The target is the effector binding domain of a bacterial transcription activator from Actinomycetes.

Target sequence: MTDSVLNGSPDRIRREDVAVMERTGRDELSEMQALWAGFEDLVGLRGRKMYARADEREGTYTVCTPVKPEDDPAGLGLRVGTLPGGWYLRGRLVGEPPGLYGRIAPGFDELMAVAEPDEARPLVEFYRRYDQVELWLPIRE

Starting nanobody, numbered sequentially along the chain: QVQLQESGGGLVQPGGSLRLSCAASGSVSSIQGMGWYRQPPGKQREWVATISDDGSTYYADSVKGRFAISRDNAKNTVYLQMNDLKPEDTAVYYCNAFVKGVSSWGQGTQVTVSS

Co-folded model of the target and the binder:
């Protein structure tokens, strides 16, 4: 696909449930910068893997990071939730932000063109590195 | 909320040019970038070009050298100059604006390139 926004071919991965500290907002552009910045300020970026979950049914977007043994979520005013495990079709994006982020939505469109989503679980964005985002489309086994 | 209004589509012969516009309104100061996508008949929507809030531009391989994305910050408007148009460029063209994985989309404007 010469016009694919994904880097490389999608692959199937299986994940376990992961306990996360999280904050949820509405799935609206006007709220996203404050949601991300506020969360990052609370948890810090050093040594952290940052994720987001998008729930189309509820119109919500949740930013989250796995809980480490030294964390105090209640002290930070953060709830503890779950990054759901299960099977995912994973796409990869590589590039310079913020231009990289413009490929997230069409990247999920490409994944949905080749696999039927498991609508019981949210879409997952994994901000793996400064210049790398993984897109995890939930799928049934 | 960010609202997007596209214009400039139409019918053009192969080798011709069109300029698409996308005016953004609302909470525009928070967006990280804007882009153009297209949906050819019977195919999935595909990425065309992106311009980031820092002015950097990015293009799909199929349009490099023929299309140019630009922005007029005073008018909160993004343009797509399309030159040397080919029949395979026929599609509905959509503008978007994004912050991380969240996007807002315009209604689309039809571009038809017909010999």
């Amino acid at each position: 696909m010469t016009d694919s926004v994904l880097n490389g071919s999608p692959d199937r991965i299986r994940r376990e449930d992961v306990a996360v500290m999280e904050r949820t907002g509405r799935d609206e552009l006007s709220e996203m910068q404050a949601l991300w910045a506020g969360f990052e300020d609370l948890v810090g970026l050093r040594g952290r893997k940052m994720y987001a979950r998008a729930d189309e049914r509820e119109g919500t977007y949740t930013v989250c990071t796995p809980v480490k043994p030294e964390d105090d979520p209640a002290g930070l005013g953060l709830r503890v939730g779950t990054l759901p495990g299960g099977w995912y079709l994973r796409g990869r994006l590589v590039g310079e932000p913020p231009g990289l982020y413009g490929r997230i939505a069409p990247g999920f469109d490409e994944l949905m063109a080749v696999a039927e989503p498991d609508e019981a679980r949210p879409l997952v964005e994994f901000y793996r590195r400064y210049d790398q985002v993984e897109l995890w489309l939930p799928i049934r086994e | 909320q960010v609202q997007l209004q596209e214009s400039g589509g139409g019918l053009v012969q192969p080798g011709g040019s069109l300029r698409l516009s996308c005016a953004a309104s609302g909470s525009v100061s928070s967006i990280q970038g804007m882009g153009w996508y297209r949906q050819p008949p019977g195919k999935q929507r595909e990425w065309v070009a992106t311009i980031s809030d820092d002015g950097s531009t990015y293009y799909a391989d199929s349009v490099k050298g023929r299309f140019a994305i630009s922005r007029d910050n005073a008018k909160n408007t993004v343009y797509l100059q399309m030159n040397d148009l080919k029949p395979e460029d026929t599609a509905v063209y959509y503008c978007n604006a994004f912050v991380k994985g969240v996007s807002s989309w315009g209604q689309g404007t039809q571009v038809t390139v017909s010999s």

No affinity measurements support what follows; all structures and outcomes are predictions.

## Variant 1

Problem: Binder Val99 in CDR3 packs against target Leu29 and Met32, and binder Lys100 against target Trp36, Tyr101 and Tyr127. What does V99W + K100F do?

Solution: The variant ranks far lower than the start, which remains the working design. No reliable pose emerges. Two adjacent aromatic rings may crowd the site, though neither is tested alone.

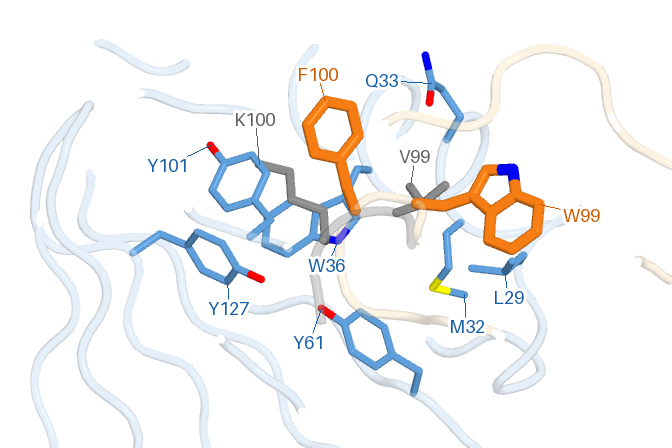
V99W + K100F laid onto the earlier pose near target Leu29, Met32 and Trp36, with old side chains gray, new ones orange and target residues blue. In every panel, a dashed line is a polar contact in that particular model; the text counts only contacts that most of the models share.

## Variant 2

Problem: Binder Ser30 in CDR1 grazes target Leu29 and Gln33, while binder Ser104 in CDR3 rests on Leu29. How does S30G + S104Y fare?

Solution: It is much less likely to bind, by the model, and is dropped. Its placement is uncertain. Tyrosine may be too bulky, or glycine may loosen CDR1.

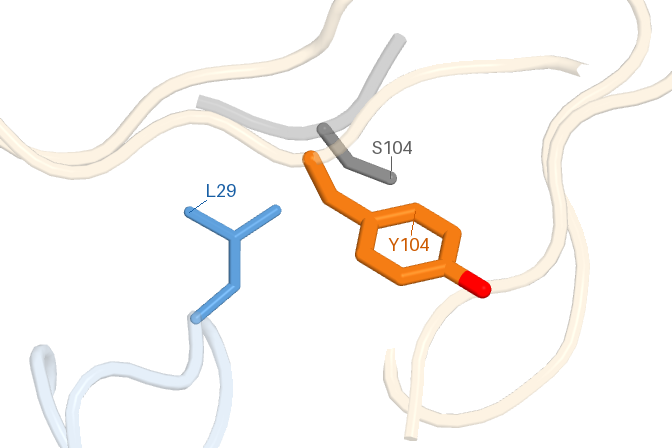
S104Y beside target Leu29.

## Variant 3

Problem: Binder Asp53 in CDR2 brushes target Pro98, and binder Gly101 hydrogen-bonds through its backbone to target Tyr127. What follows from D53N + G101A?

Solution: The pair is computed to be favorable and enters the working design. The pose shifts: Ala101 packs against target Phe108 and Glu125 and makes a backbone hydrogen bond to Glu125, while Asn53 has no lasting contact. Target Asp109 trades its salt bridge with binder Arg45 for a hydrogen bond with binder Tyr37 and packing with Trp47. The added methyl plausibly seats CDR3 better, but neither mutation is isolated.

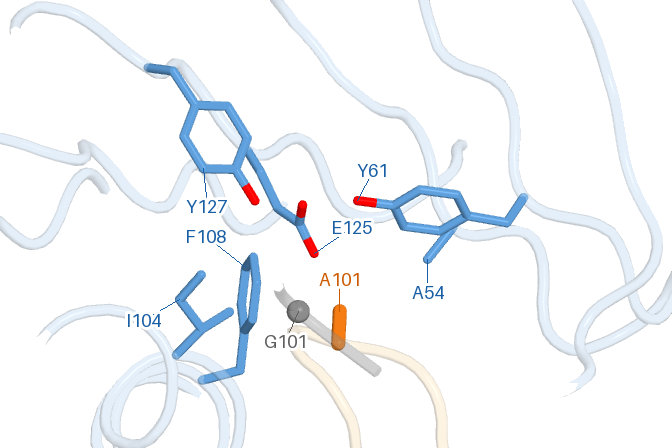
G101A among target Phe108, Glu125 and Tyr127.

## Variant 4

Problem: Binder Ser104 now only skims target Leu29. What happens with S104G?

Solution: It ranks far lower, so serine stays. Glycine still skims Leu29, but binder Tyr37 and Trp47 lose target Asp109, and Trp47 moves to target Val5 and Pro106. Extra flexibility in CDR3 may alter how the framework sits.

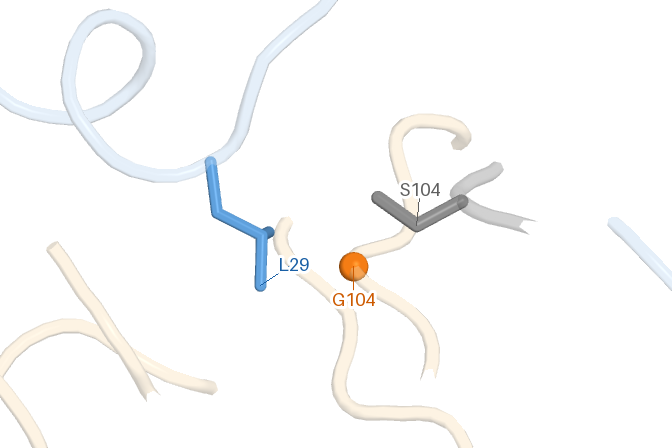
S104G next to target Leu29.

## Variant 5

Problem: Binder Tyr59 in CDR2 lightly touches target Asp3, as binder Ala97 in CDR3 does target Leu29. How does Y59L + A97F compare?

Solution: The pair is computed to be strongly unfavorable and is discarded. The model finds no dependable pose. A phenyl ring at the base of CDR3 could distort the loop, although Y59L may contribute.

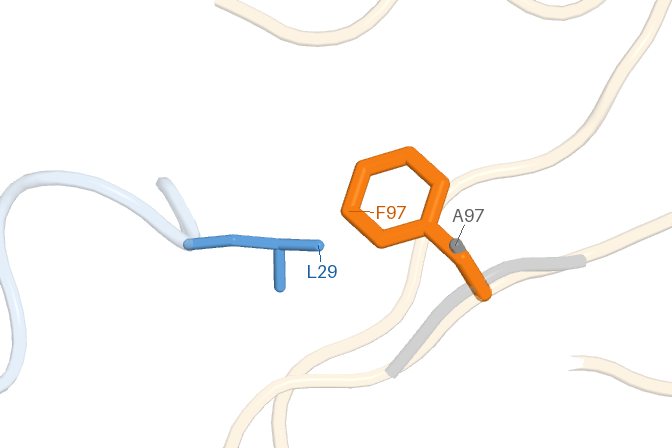
A97F laid onto the earlier pose near target Leu29.

## Variant 6

Problem: Binder Val99 lies against target Leu29 and Met32; binder Ala101 contacts target Phe108 and hydrogen-bonds to Glu125. What does V99A + A101P do?

Solution: Binding becomes much less likely, by the model, and the working design stands. No convincing complex forms. Alanine offers less hydrophobic surface, and proline lacks the amide hydrogen that the backbone bond may need; either could be responsible.

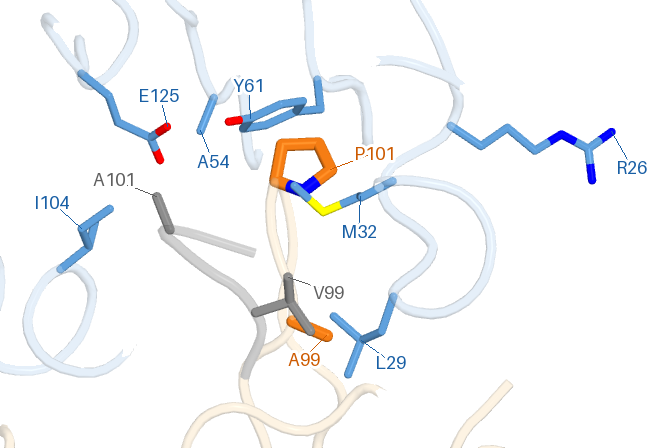
V99A + A101P laid onto the earlier pose near target Leu29, Met32 and Glu125.

## Variant 7

Problem: Binder Tyr58 in CDR2 packs against target Ser4 and Val5, and binder Ser104 grazes target Leu29. Where does Y58E + S104V rank?

Solution: It ranks far lower and is set aside. In a shifted pose, Val104 packs against Leu29, but Glu58 has no consistent partner and binder Tyr37 loses target Asp109. Replacing a ring with a carboxylate may release the target's N-terminal loop, though Val104 could also drive the shift.

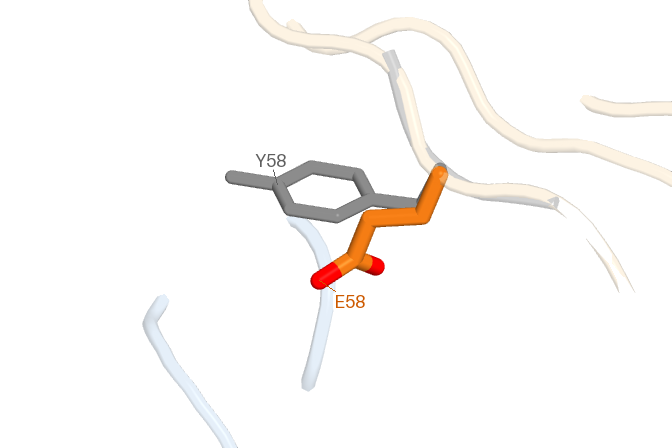
Y58E, with the old binder laid onto the new pose and no target residue close enough to draw.

## Variant 8

Problem: Binder Asp54 in CDR2 brushes target Gly99, while binder Phe98 in CDR3 covers target Gly102, Ala105 and Pro106. What comes of D54G + F98L?

Solution: The result is computed to be highly unfavorable, and neither mutation is kept. The pose is unresolved. Leucine may cover this shallow helical surface less well than a flat ring, but D54G clouds that reading.

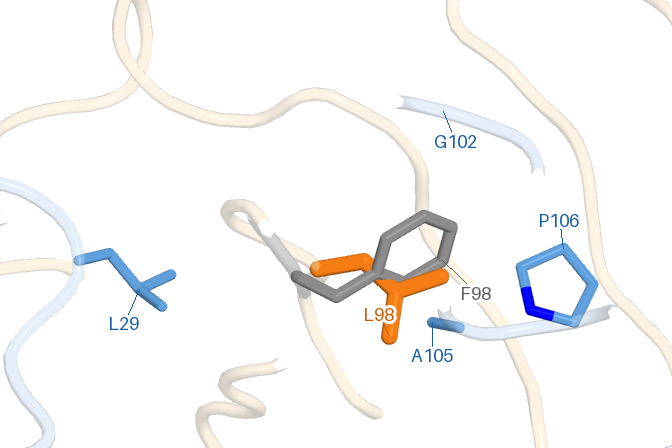
F98L laid onto the earlier pose beside target Gly102, Ala105 and Pro106.

## Variant 9

Problem: Binder Tyr59 makes only glancing contact with target Asp3. What does Y59A change?

Solution: The ranking is about the same, and the working design keeps tyrosine. Ala59 packs against target Met1. The ring appears to add little at this edge.

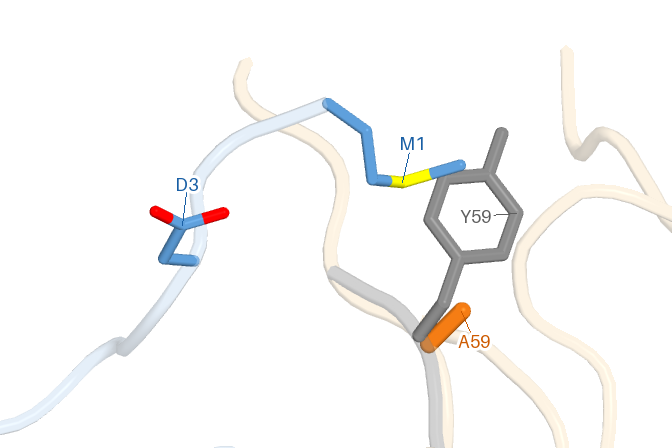
Y59A near target Met1 and Asp3.

## Variant 10

Problem: Binder Ser30 skims target Leu29, and binder Ser103 in CDR3 skims target Asp27 and Leu29. How does S30R + S103T fare?

Solution: By the model, it is far less likely to bind, so both serines stay. No trustworthy pose results, and such faint original contacts do not explain the loss.

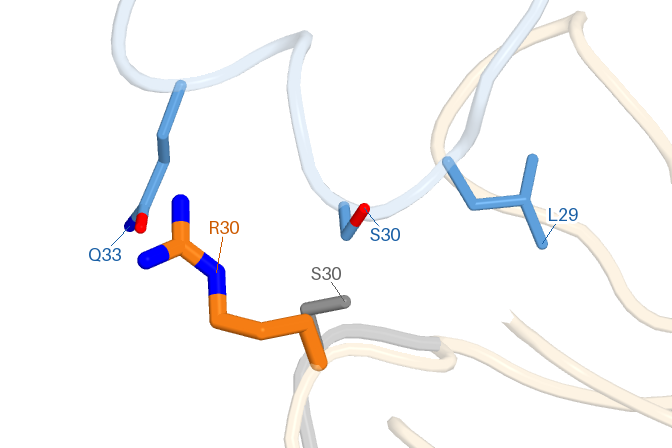
S30R laid onto the earlier pose near target Leu29, Ser30 and Gln33.

## Variant 11

Problem: Binder Lys100 packs against target Met32, Tyr101, Ile104 and Tyr127, with binder Ala101 against target Phe108 and Glu125. What does K100L + A101S do?

Solution: This variant ranks higher and becomes the working design. Leu100 contacts Met32 and Tyr101, and Ser101 keeps alanine's contacts while adding a side-chain hydrogen bond to Glu125. Binder Ser52 also gains a hydrogen bond to the backbone of target Gly102. Removing a charge from nonpolar surroundings and pairing a hydroxyl with a carboxylate could both help; their shares are unknown.

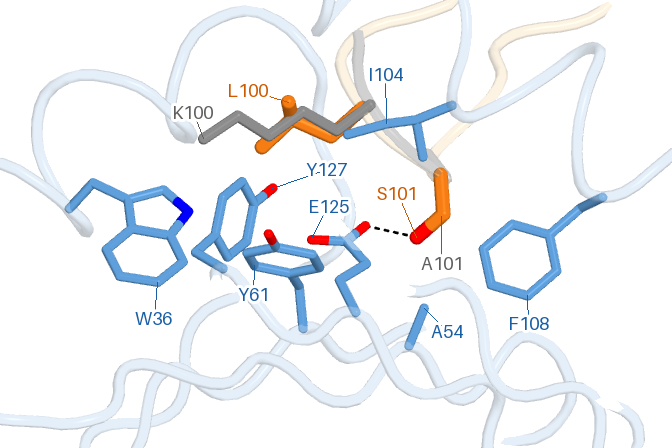
K100L + A101S among target Trp36, Phe108, Glu125 and Tyr127.

## Variant 12

Problem: Binder Tyr58 now rests on target Val5 and Pro106. What is the effect of Y58F?

Solution: It is computed to be roughly neutral and is not adopted. Phenylalanine keeps both contacts and adds target Arg103, suggesting that the ring matters more than the hydroxyl.

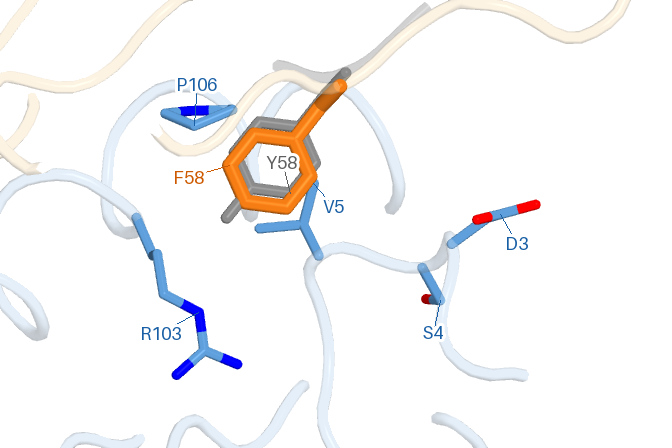
Y58F near target Val5, Arg103 and Pro106.

## Variant 13

Problem: Binder Leu100 sits against target Met32 and Tyr101. How does L100V compare?

Solution: Valine ranks far lower, so leucine remains. The model cannot place this variant with confidence. A shorter side chain, branched next to the backbone, may fit the site poorly.

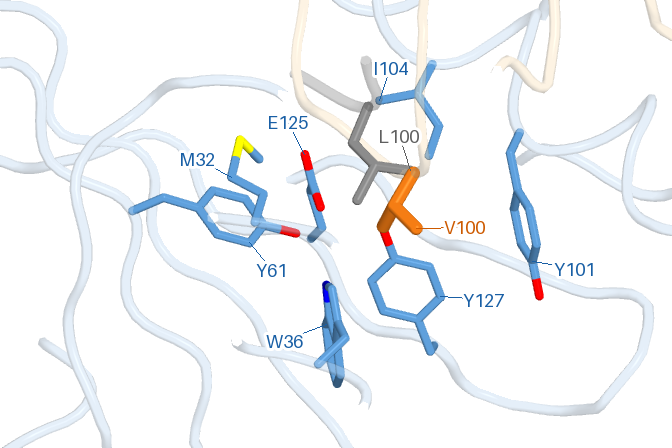
L100V among target Met32, Trp36 and Tyr101.

## Variant 14

Problem: Binder Ser52 in CDR2 touches target Gly102 and hydrogen-bonds to its backbone. What happens with S52L?

Solution: The variant is more likely to bind, by the model, and becomes the working design. Leu52 packs against Gly102 without the hydrogen bond. Binder Gln32 also reaches Gly102 as binder Phe98 leaves it, and binder Arg45 forms a salt bridge with target Glu56. Glycine leaves the helix surface exposed, and a larger nonpolar side chain probably covers it better.

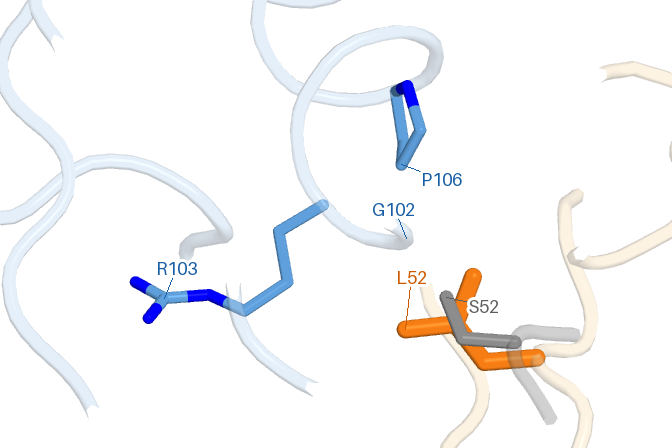
S52L beside target Gly102, Arg103 and Pro106.

## Variant 15

Problem: Binder Tyr58 lies along target Asp3, Ser4 and Val5, while binder Ser101 touches target Phe108 and hydrogen-bonds to Glu125 through backbone and side chain. What does Y58A + S101P do?

Solution: The pair is computed to be very unfavorable and is dropped. No reliable pose remains. Proline removes both hydrogen-bond donors and alanine removes the ring, so either could account for the decline.

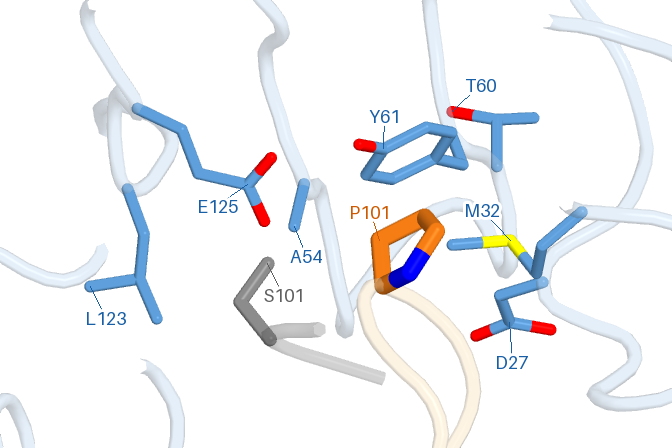
S101P laid onto the earlier pose near target Tyr61, Leu123 and Glu125.

## Variant 16

Problem: Binder Leu100 still contacts target Met32 and Tyr101. How does L100I fare?

Solution: Isoleucine ranks far lower, and leucine is retained. Ile100 instead packs against target Tyr61 and Ile104 and forms a backbone-to-backbone hydrogen bond with target Ala105. Since it matches leucine in size but branches like valine, shape is the likely cause.

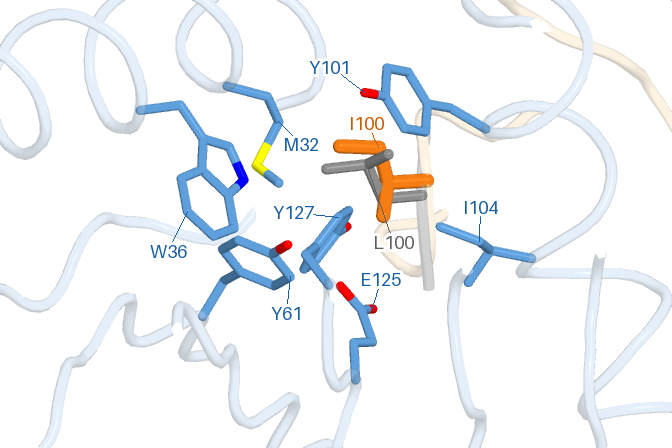
L100I among target Met32, Tyr61, Tyr101 and Ile104.

## What the target favors

The best design is variant 14, carrying S52L + D53N + K100L + G101S. It ranks far higher than the start, and its predicted interface is confident.

Final sequence: QVQLQESGGGLVQPGGSLRLSCAASGSVSSIQGMGWYRQPPGKQREWVATILNDGSTYYADSVKGRFAISRDNAKNTVYLQMNDLKPEDTAVYYCNAFVLSVSSWGQGTQVTVSS

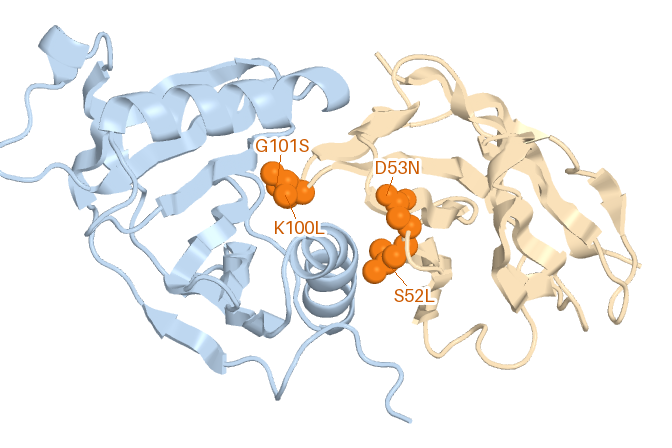
The final complex, with the target pale blue, the binder pale orange and side chains that differ from the start as orange spheres.

The predictions favor a largely nonpolar CDR3 with one polar anchor. Binder Val99 and Val102 cover target Leu29 and Met32, Leu100 meets target Met32 and Tyr101, and the small Ser101 hydrogen-bonds to Glu125 on a target strand.

Along the target helix from Tyr101 to Glu110, the favored design places Leu52 over Gly102 and the Phe98 ring over Ala105 and Pro106, with framework Tyr37 and Trp47 holding Asp109. An aromatic ring at binder position 58 suits the target's N-terminal loop, while position 59 tolerates alanine.

The clearest mutations to avoid in the binder are valine or isoleucine at 100 and glycine at 104. On the weaker evidence of paired mutations, the predictions also disfavor proline at 101, removing the rings at 58 or 98, and adding large aromatics to CDR3.